Q: The target is a dinitrogenase iron-molybdenum cofactor biosynthesis domain-containing protein from Desulfurococcaceae.

Target sequence: MRVALPVAESRGVLYLIPHFGRAGKFAVVEVSDGWRVVEVFDNPGLRLEGRGRAEAIAEALSAREVSTVIVYEVGPGAFSHLKARGFRILGFKEKPKAPVKLETVLEEFEKGGLVELEQPNEEEHG

Starting minibinder: QNFLPEEYEILALWWLNQRRISPDEDLWRAAAEEAAREMKRRGEDDPEAFFARFERAYERRRRQ

Folding the sequences together gives this model.
């Protein structure tokens, strides 16, 4: 199956980035008896707002045969749009306090440590 | 231990992303390097210390 994550890249290393809709890139990962990154693509919604952003992202993920996303957090608009399209949305039971490498997130996914989000979990920033 | 360049760069980008601030390549990178240098000088190694120092350096540079 294919999963996607919002990511940032620094010096060739991919990290999960917090804001789903404003991530610069998405990573697509093929998961079977292991995992591999099959594509990293630019966020097509980055210059859009609101529902247009979420629509463009969901369309791009669906075109890549993705129906599961792994997020640090997701806001109400993106959550609603993804769920209406039948996406599974996975997140952390407790949000990490520091950036997490892509491979660490995928290791947590493989061992069943992520949770399906039943509601948006975006927090306000002080 | 000291932050590697990719570590403090990602911390800075994470901070900006959470606040919906589009990164200006020269501005955020300089602020991140300043924060990392000060953390090394003080023996600090936690992300919260980095965020506090990055915020100060970033806001000061943005106003210049």
């Amino acid at each position: 199956m294919r999963v996607a994550l919002p990511v940032a890249e620094s010096r060739g290393v991919l990290y999960l980035i917090p804001h789903f809709g404003r991530a610069g890139k998405f990573a697509v990962v093929e998961v079977s008896d292991g995992w591999r990154v099959v594509e990293v693509f630019d966020n097509p919604g980055l210059r859009l707002e609101g529902r247009g952003r979420a629509e463009a992202i969901a369309e791009a993920l669906s075109a890549r045969e993705v129906s599961t996303v792994i997020v640090y957090e997701v806001g109400p608009g993106a959550f609603s749009h993804l769920k209406a399209r039948g996406f599974r949305i996975l997140g952390f039971k407790e949000k990490p306090k520091a950036p997490v490498k892509l491979e660490t997130v995928l290791e947590e996914f493989e061992k069943g440590g992520l949770v399906e989000l039943e509601q948006p979990n975006e927090e306000e920033h002080g | 231990q000291n932050f590697l360049p990719e570590e403090y760069e990602i911390l800075a980008l994470w901070w900006l992303n959470q606040r919906r601030i589009s990164p200006d390549e020269d501005l955020w990178r300089a602020a991140a390097e300043e924060a990392a240098r000060e953390m090394k000088r003080r023996g600090e190694d936690d992300p919260e210390a980095f965020f506090a120092r990055f915020e100060r350096a970033y806001e000061r540079r943005r106003r210049q």

A: Every structure and binding outcome discussed here is computed rather than measured.

Q: With Asn17→Asp in the binder, is predicted binding tightened or loosened?

A: Seemingly neither, so the starting design remains the incumbent, the best so far. In the binder's first helix, Asn17 rests against target Ile17, Pro18 and His19 and hydrogen-bonds to the backbone of His19 and Arg22. The similarly shaped Asp keeps that packing, trading the Arg22 bond for further bonding to His19. Elsewhere, binder Gln18 gains a hydrogen bond to target Tyr72 while binder Glu9 and Ile10 lose some contacts, so the effects may cancel.

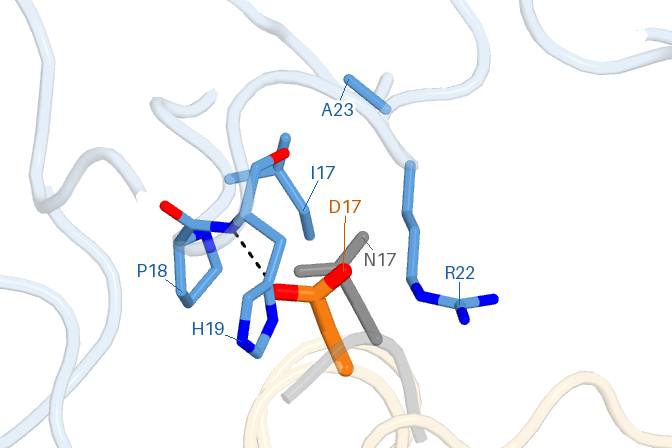
Asn17→Asp, with the old side chain gray, the new one orange, and target Ile17, Pro18, His19 and Arg22 blue. Dashes in these pictures mark polar contacts in a single prediction; the description keeps to bonds found in a majority of the models.

Q: Up, down, or flat: predicted binding after Gln18→Lys?

A: Up by a wide margin, making this candidate the incumbent. Gln18, late in the first helix, contacts target Pro18 and His125. Lys keeps only Pro18, and binder Glu9 loses its salt bridge to target Arg11, so the contacts don't explain the gain. A positive charge may suit a neighborhood that includes target Glu73.

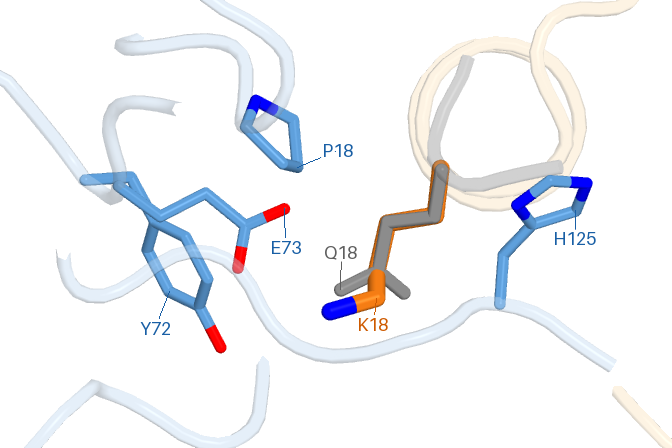
Gln18→Lys beside target Pro18, Tyr72, Glu73 and His125.

Q: What are Lys18→Arg and Arg20→Leu together expected to do to binding?

A: Likely diminish it. Arg18 stays against target Pro18 and adds a salt bridge to Glu123 and a backbone hydrogen bond to His125. In the binder's following loop, Leu20 touches target His19, Arg22 and His125, but cannot reproduce Arg20's hydrogen bond to His19 or salt bridge to Glu122. Those losses may outweigh the gains, though neither change is isolated.

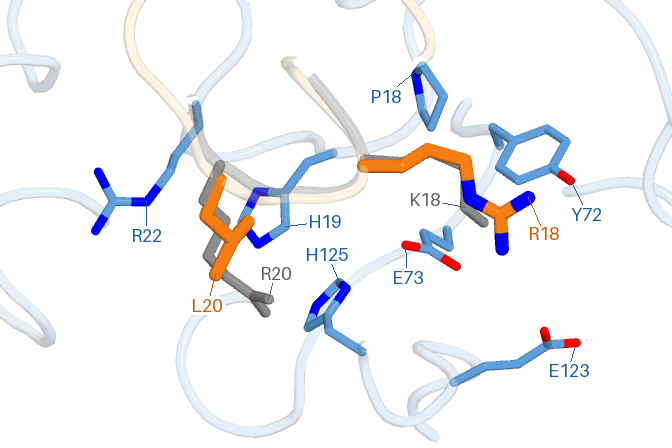
Lys18→Arg and Arg20→Leu among target Pro18, His19, Arg22, Glu123 and His125.

Q: True or false: the Lys18→Glu candidate is predicted to bind less tightly than the incumbent.

A: True, far less tightly. Both side chains lie against target Pro18, so the reversed charge is the likelier cause. Glu may be repelled by target Glu73 and Glu123, which fits the order of preference here: positive Lys, then neutral Gln, with negative Glu also well behind Lys.

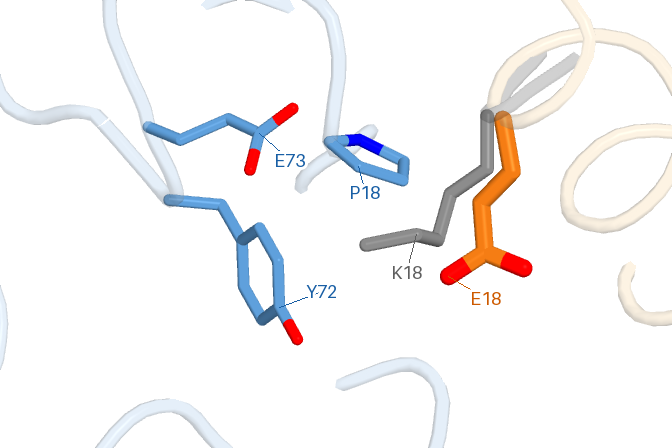
Lys18→Glu near target Pro18, Tyr72 and Glu73.

Q: Does Glu9→Lys tighten or loosen the modelled binding?

A: It loosens it, by the look of it. The binder's Glu9, in the first helix, hydrogen-bonds to target Ser10. Lys loses that bond and only grazes the target's own Glu9, while binder Arg20 loses its bond to target His19. A carboxylate can accept a hydrogen bond from serine and a lysine side chain cannot, which may be the difference.

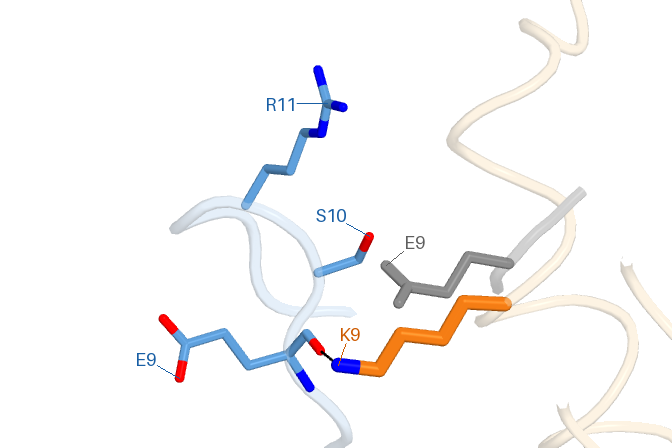
Binder Glu9→Lys opposite target Glu9, Ser10 and Arg11.

Q: Is computed binding up, down, or flat after Ile10→Leu?

A: Sharply down. Ile10 sits in the first helix against target Tyr15 and Pro99. The Leu candidate cannot be placed reliably on the target, so there are no new contacts to interpret. Leu is the same size but branches farther from the backbone, suggesting that shape matters here.

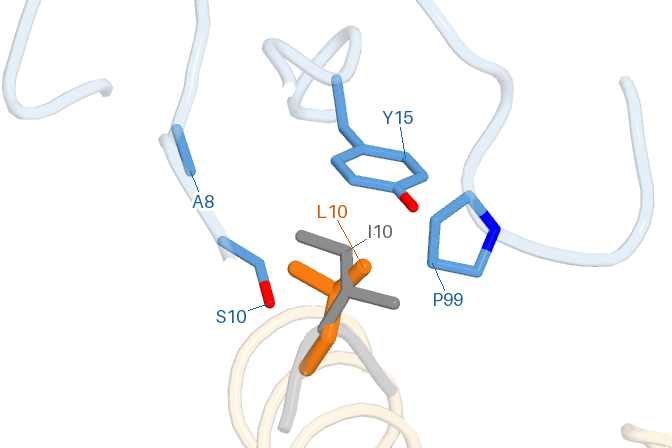
Ile10→Leu with target Ala8, Ser10, Tyr15 and Pro99.

Q: What is Ile10→Val likely to do to binding?

A: The prediction is that it diminishes it. Val still touches target Tyr15 and Pro99, and binder Pro5 and Glu9 even regain contact with target Arg11. It branches like Ile but is a carbon smaller, so it probably fills this hydrophobic spot less completely.

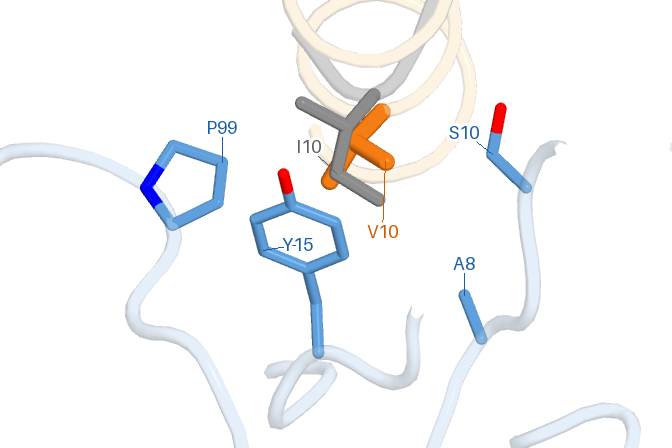
Ile10→Val with target Ala8, Ser10, Tyr15 and Pro99.

Q: True or false: Arg20→Glu leaves predicted binding weaker than the incumbent's.

A: True, it is weaker. Arg20 pairs with target Glu122 while sitting near the like charge of target Arg22. Glu reverses the arrangement, pairing with Arg22 and lying near Glu122, and keeps the hydrogen bond to target His19. The pairing with Glu122 seems the more valuable.

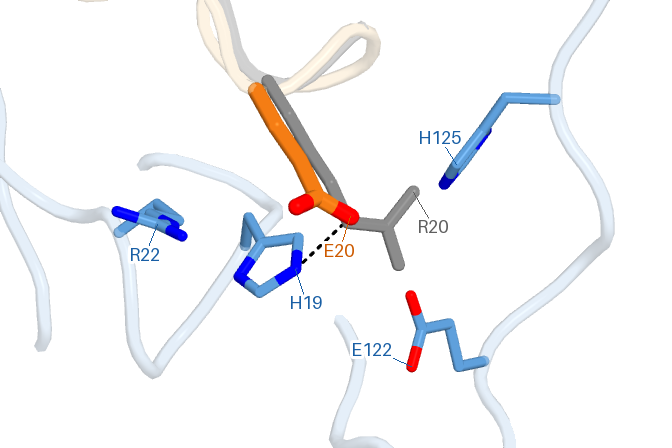
Arg20→Glu among target His19, Arg22, Glu122 and His125.

Q: With Ile10→Phe, is binding tightened or loosened?

A: Loosened, according to the prediction. The ring keeps target Tyr15 and Pro99 and also reaches Ala8 and Ile17, and binder Glu9 regains its salt bridge to target Arg11. These added contacts don't explain the decline; perhaps a flat, bulky ring fits less comfortably than Ile.

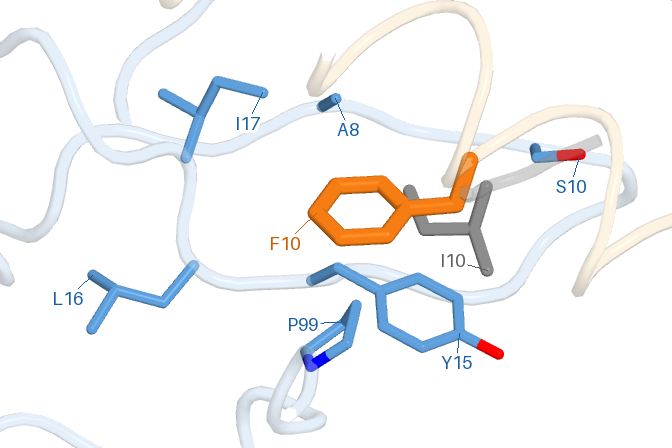
Ile10→Phe near target Ala8, Tyr15, Ile17 and Pro99.

Q: Up, down, or flat: modelled binding after Asn17→Thr?

A: Down. Thr touches target Ile17 and Arg22, but gives up Asn's packing against Pro18 and His19 and its hydrogen bonds to the target backbone. Binder Arg20 also loses its bond to target His19. Thr probably lacks the polar reach that lets both Asn and Asp engage this loop's backbone.

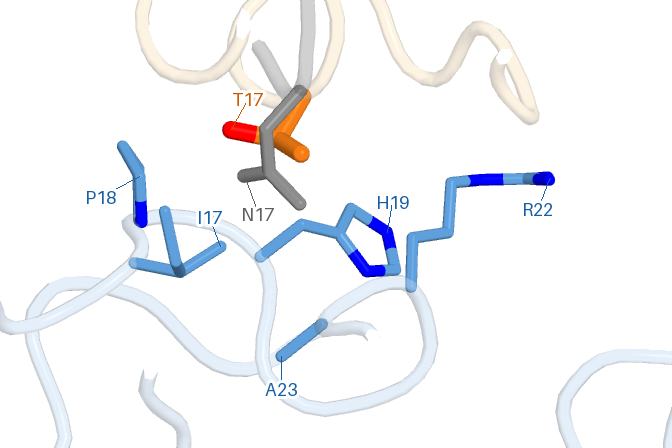
Asn17→Thr beside target Ile17, Pro18, His19 and Arg22.

Q: What is Glu48→Gln expected to do to binding?

A: Likely enhance it, and it joins Lys18 in a new incumbent. Glu48, in the binder's third helix, has no lasting contact with the target, whereas Gln hydrogen-bonds to the backbone of target Lys97. Unlike a carboxylate, an amide can donate to a backbone carbonyl, which plausibly accounts for the gain.

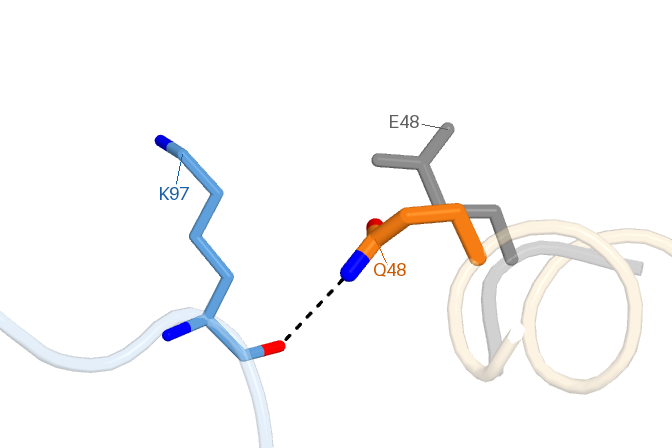
Glu48→Gln next to target Lys97.

Q: True or false: a candidate with Trp14→Phe and Lys18→Gly is predicted to bind less tightly than the incumbent.

A: True, and by a lot. Trp14, in the first helix, lies against target Pro18, Tyr72, Lys97, Ala98 and Pro99, and Phe meets the same residues with a smaller ring. Gly18 makes a backbone hydrogen bond to target His125 but loses Lys's contacts with Pro18 and Tyr72. Less buried surface, lost charge or a floppier helix could each contribute, and the changes can't be judged separately.

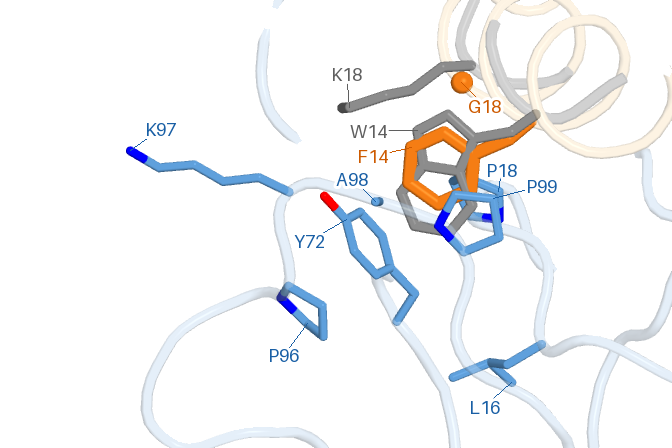
Trp14→Phe and Lys18→Gly with target Pro18, Tyr72, Lys97, Ala98 and Pro99.

Q: With Phe3→Leu and Lys40→Arg, is computed binding tightened or loosened?

A: Greatly loosened, it appears. Neither position 3, in the binder's opening loop, nor position 40, in its second helix, touches the target consistently before or after. Binder Lys18 slips away from target Tyr72, but that hardly explains so large a drop. An indirect effect on the binder's shape is possible.

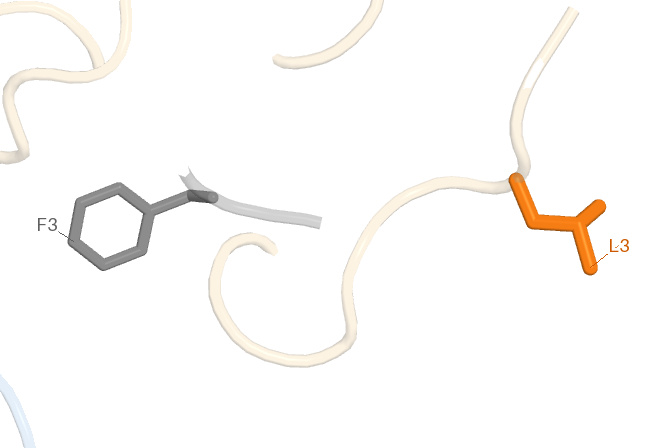
Phe3→Leu, with the old binder laid onto the new pose and no target residue close enough to draw.

Q: Does predicted binding go up, go down, or stay flat after Asn2→Arg and Arg62→Leu?

A: It goes up, and both changes enter the incumbent. Position 2 is in the opening loop and position 62 in the third helix, and neither the old nor the new residues hold a contact with the target. The interface offers no explanation, and the credit belongs to the pair.

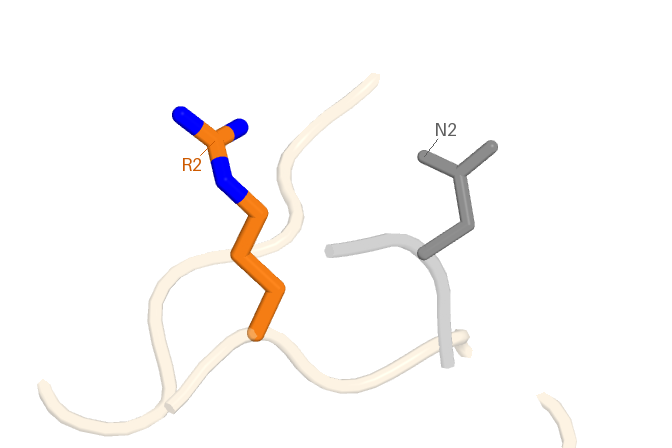
Asn2→Arg, with the old binder overlaid on the new pose and no target residue within drawing range.

Q: What is Ile10→Leu likely to do to binding in this incumbent?

A: It is predicted to diminish it severely, as before. This time Leu can be placed, touching target Ser10 as well as Ile's partners Tyr15 and Pro99. However, the hydrogen bonds from binder Glu9 to target Ser10 and binder Arg20 to target His19 disappear. The different branching may shift how the whole helix sits.

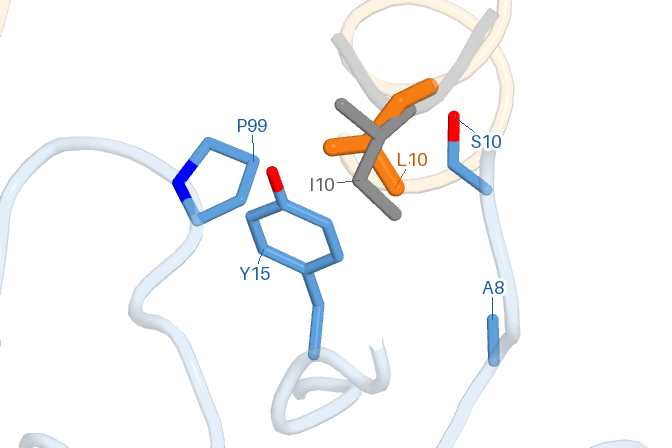
Ile10→Leu among target Ala8, Ser10, Tyr15 and Pro99.

Q: True or false: Trp14→Ile with Phe51→Gln gives weaker modelled binding than the incumbent.

A: True, much weaker. Ile14 keeps target Pro18 and Pro99 but no longer reaches Tyr72, Lys97 or Ala98. Phe51, in the third helix, only brushes target Lys97 and Pro99, and Gln makes no lasting contact. Binder Lys18 also loses target Tyr72 and the salt bridge it makes to Glu123 in the incumbent. Removing the broad Trp ring is a plausible cause, though Phe51 may matter too, perhaps by supporting the fold.

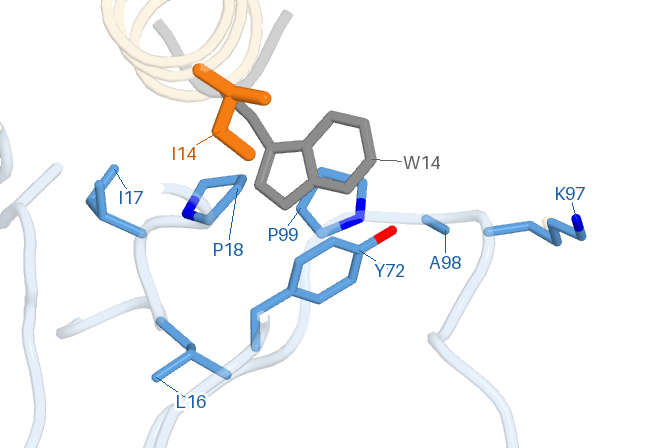
Trp14→Ile with target Pro18, Tyr72, Lys97, Ala98 and Pro99.

Q: With Leu11→Val, is predicted binding tightened or loosened?

A: Loosened a great deal, by the look of it. Either residue touches target Pro99 from the first helix, but with Val, binder Phe3 loses Pro99 and binder Trp14 loses target Lys97. Val is shorter and less suited to helices, so it may unsettle the surrounding packing.

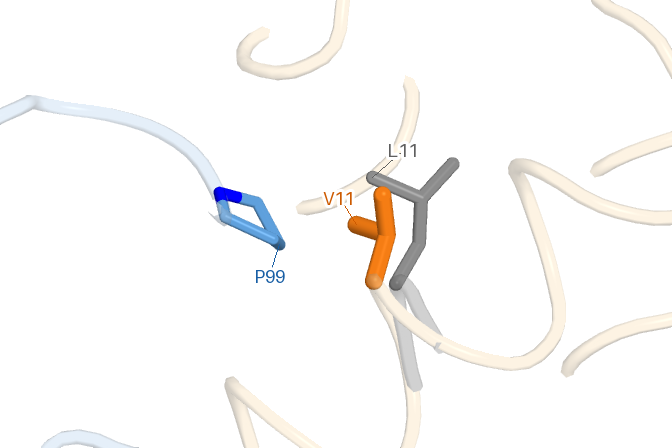
Leu11→Val against target Pro99.

Q: Which design comes out best overall?

A: The incumbent carrying Asn2→Arg, Gln18→Lys, Glu48→Gln and Arg62→Leu. It is predicted to bind far better than the starting design, and its interface is modelled with confidence.

Final sequence: QRFLPEEYEILALWWLNKRRISPDEDLWRAAAEEAAREMKRRGEDDPQAFFARFERAYERRLRQ

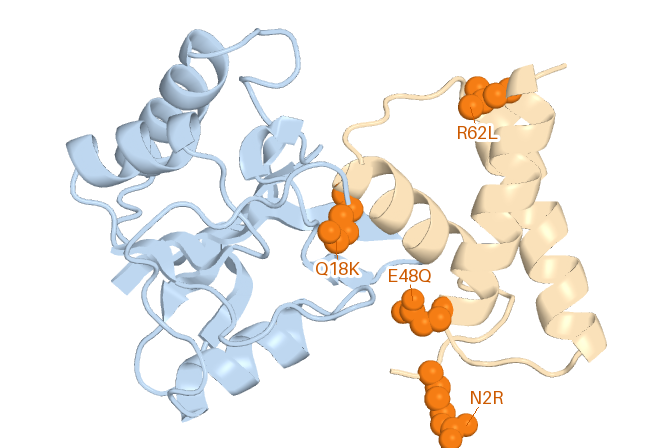
The whole final complex, with the target pale blue, the binder pale orange and the side chains that differ from the start as orange spheres.

Q: What does this target want from a binder?

A: The predictions favor a first helix with a closely fitted hydrophobic face: Ile10 against target Tyr15 and Pro99, Leu11 against Pro99, and Trp14 spanning Pro18, Tyr72 and Lys97 through Pro99. They disfavor Leu, Val or Phe at binder position 10 and Val at 11. Trp14 and Phe3 look worth keeping, although their replacements come only in paired changes.

Around that face, they favor an acceptor at binder position 9 for target Ser10, Asn or Asp at 17 for the backbone at target His19, and Gln at 48 for the backbone of target Lys97. Positive side chains, Lys18 and Arg20, suit target Glu123 and Glu122, and charge reversals at binder positions 9, 18 and 20 are best avoided. Binder Arg2 and Leu62 are favored together, for reasons the contacts don't reveal. Extra contacts alone are a poor guide to predicted binding, since shape and charge appear to matter more.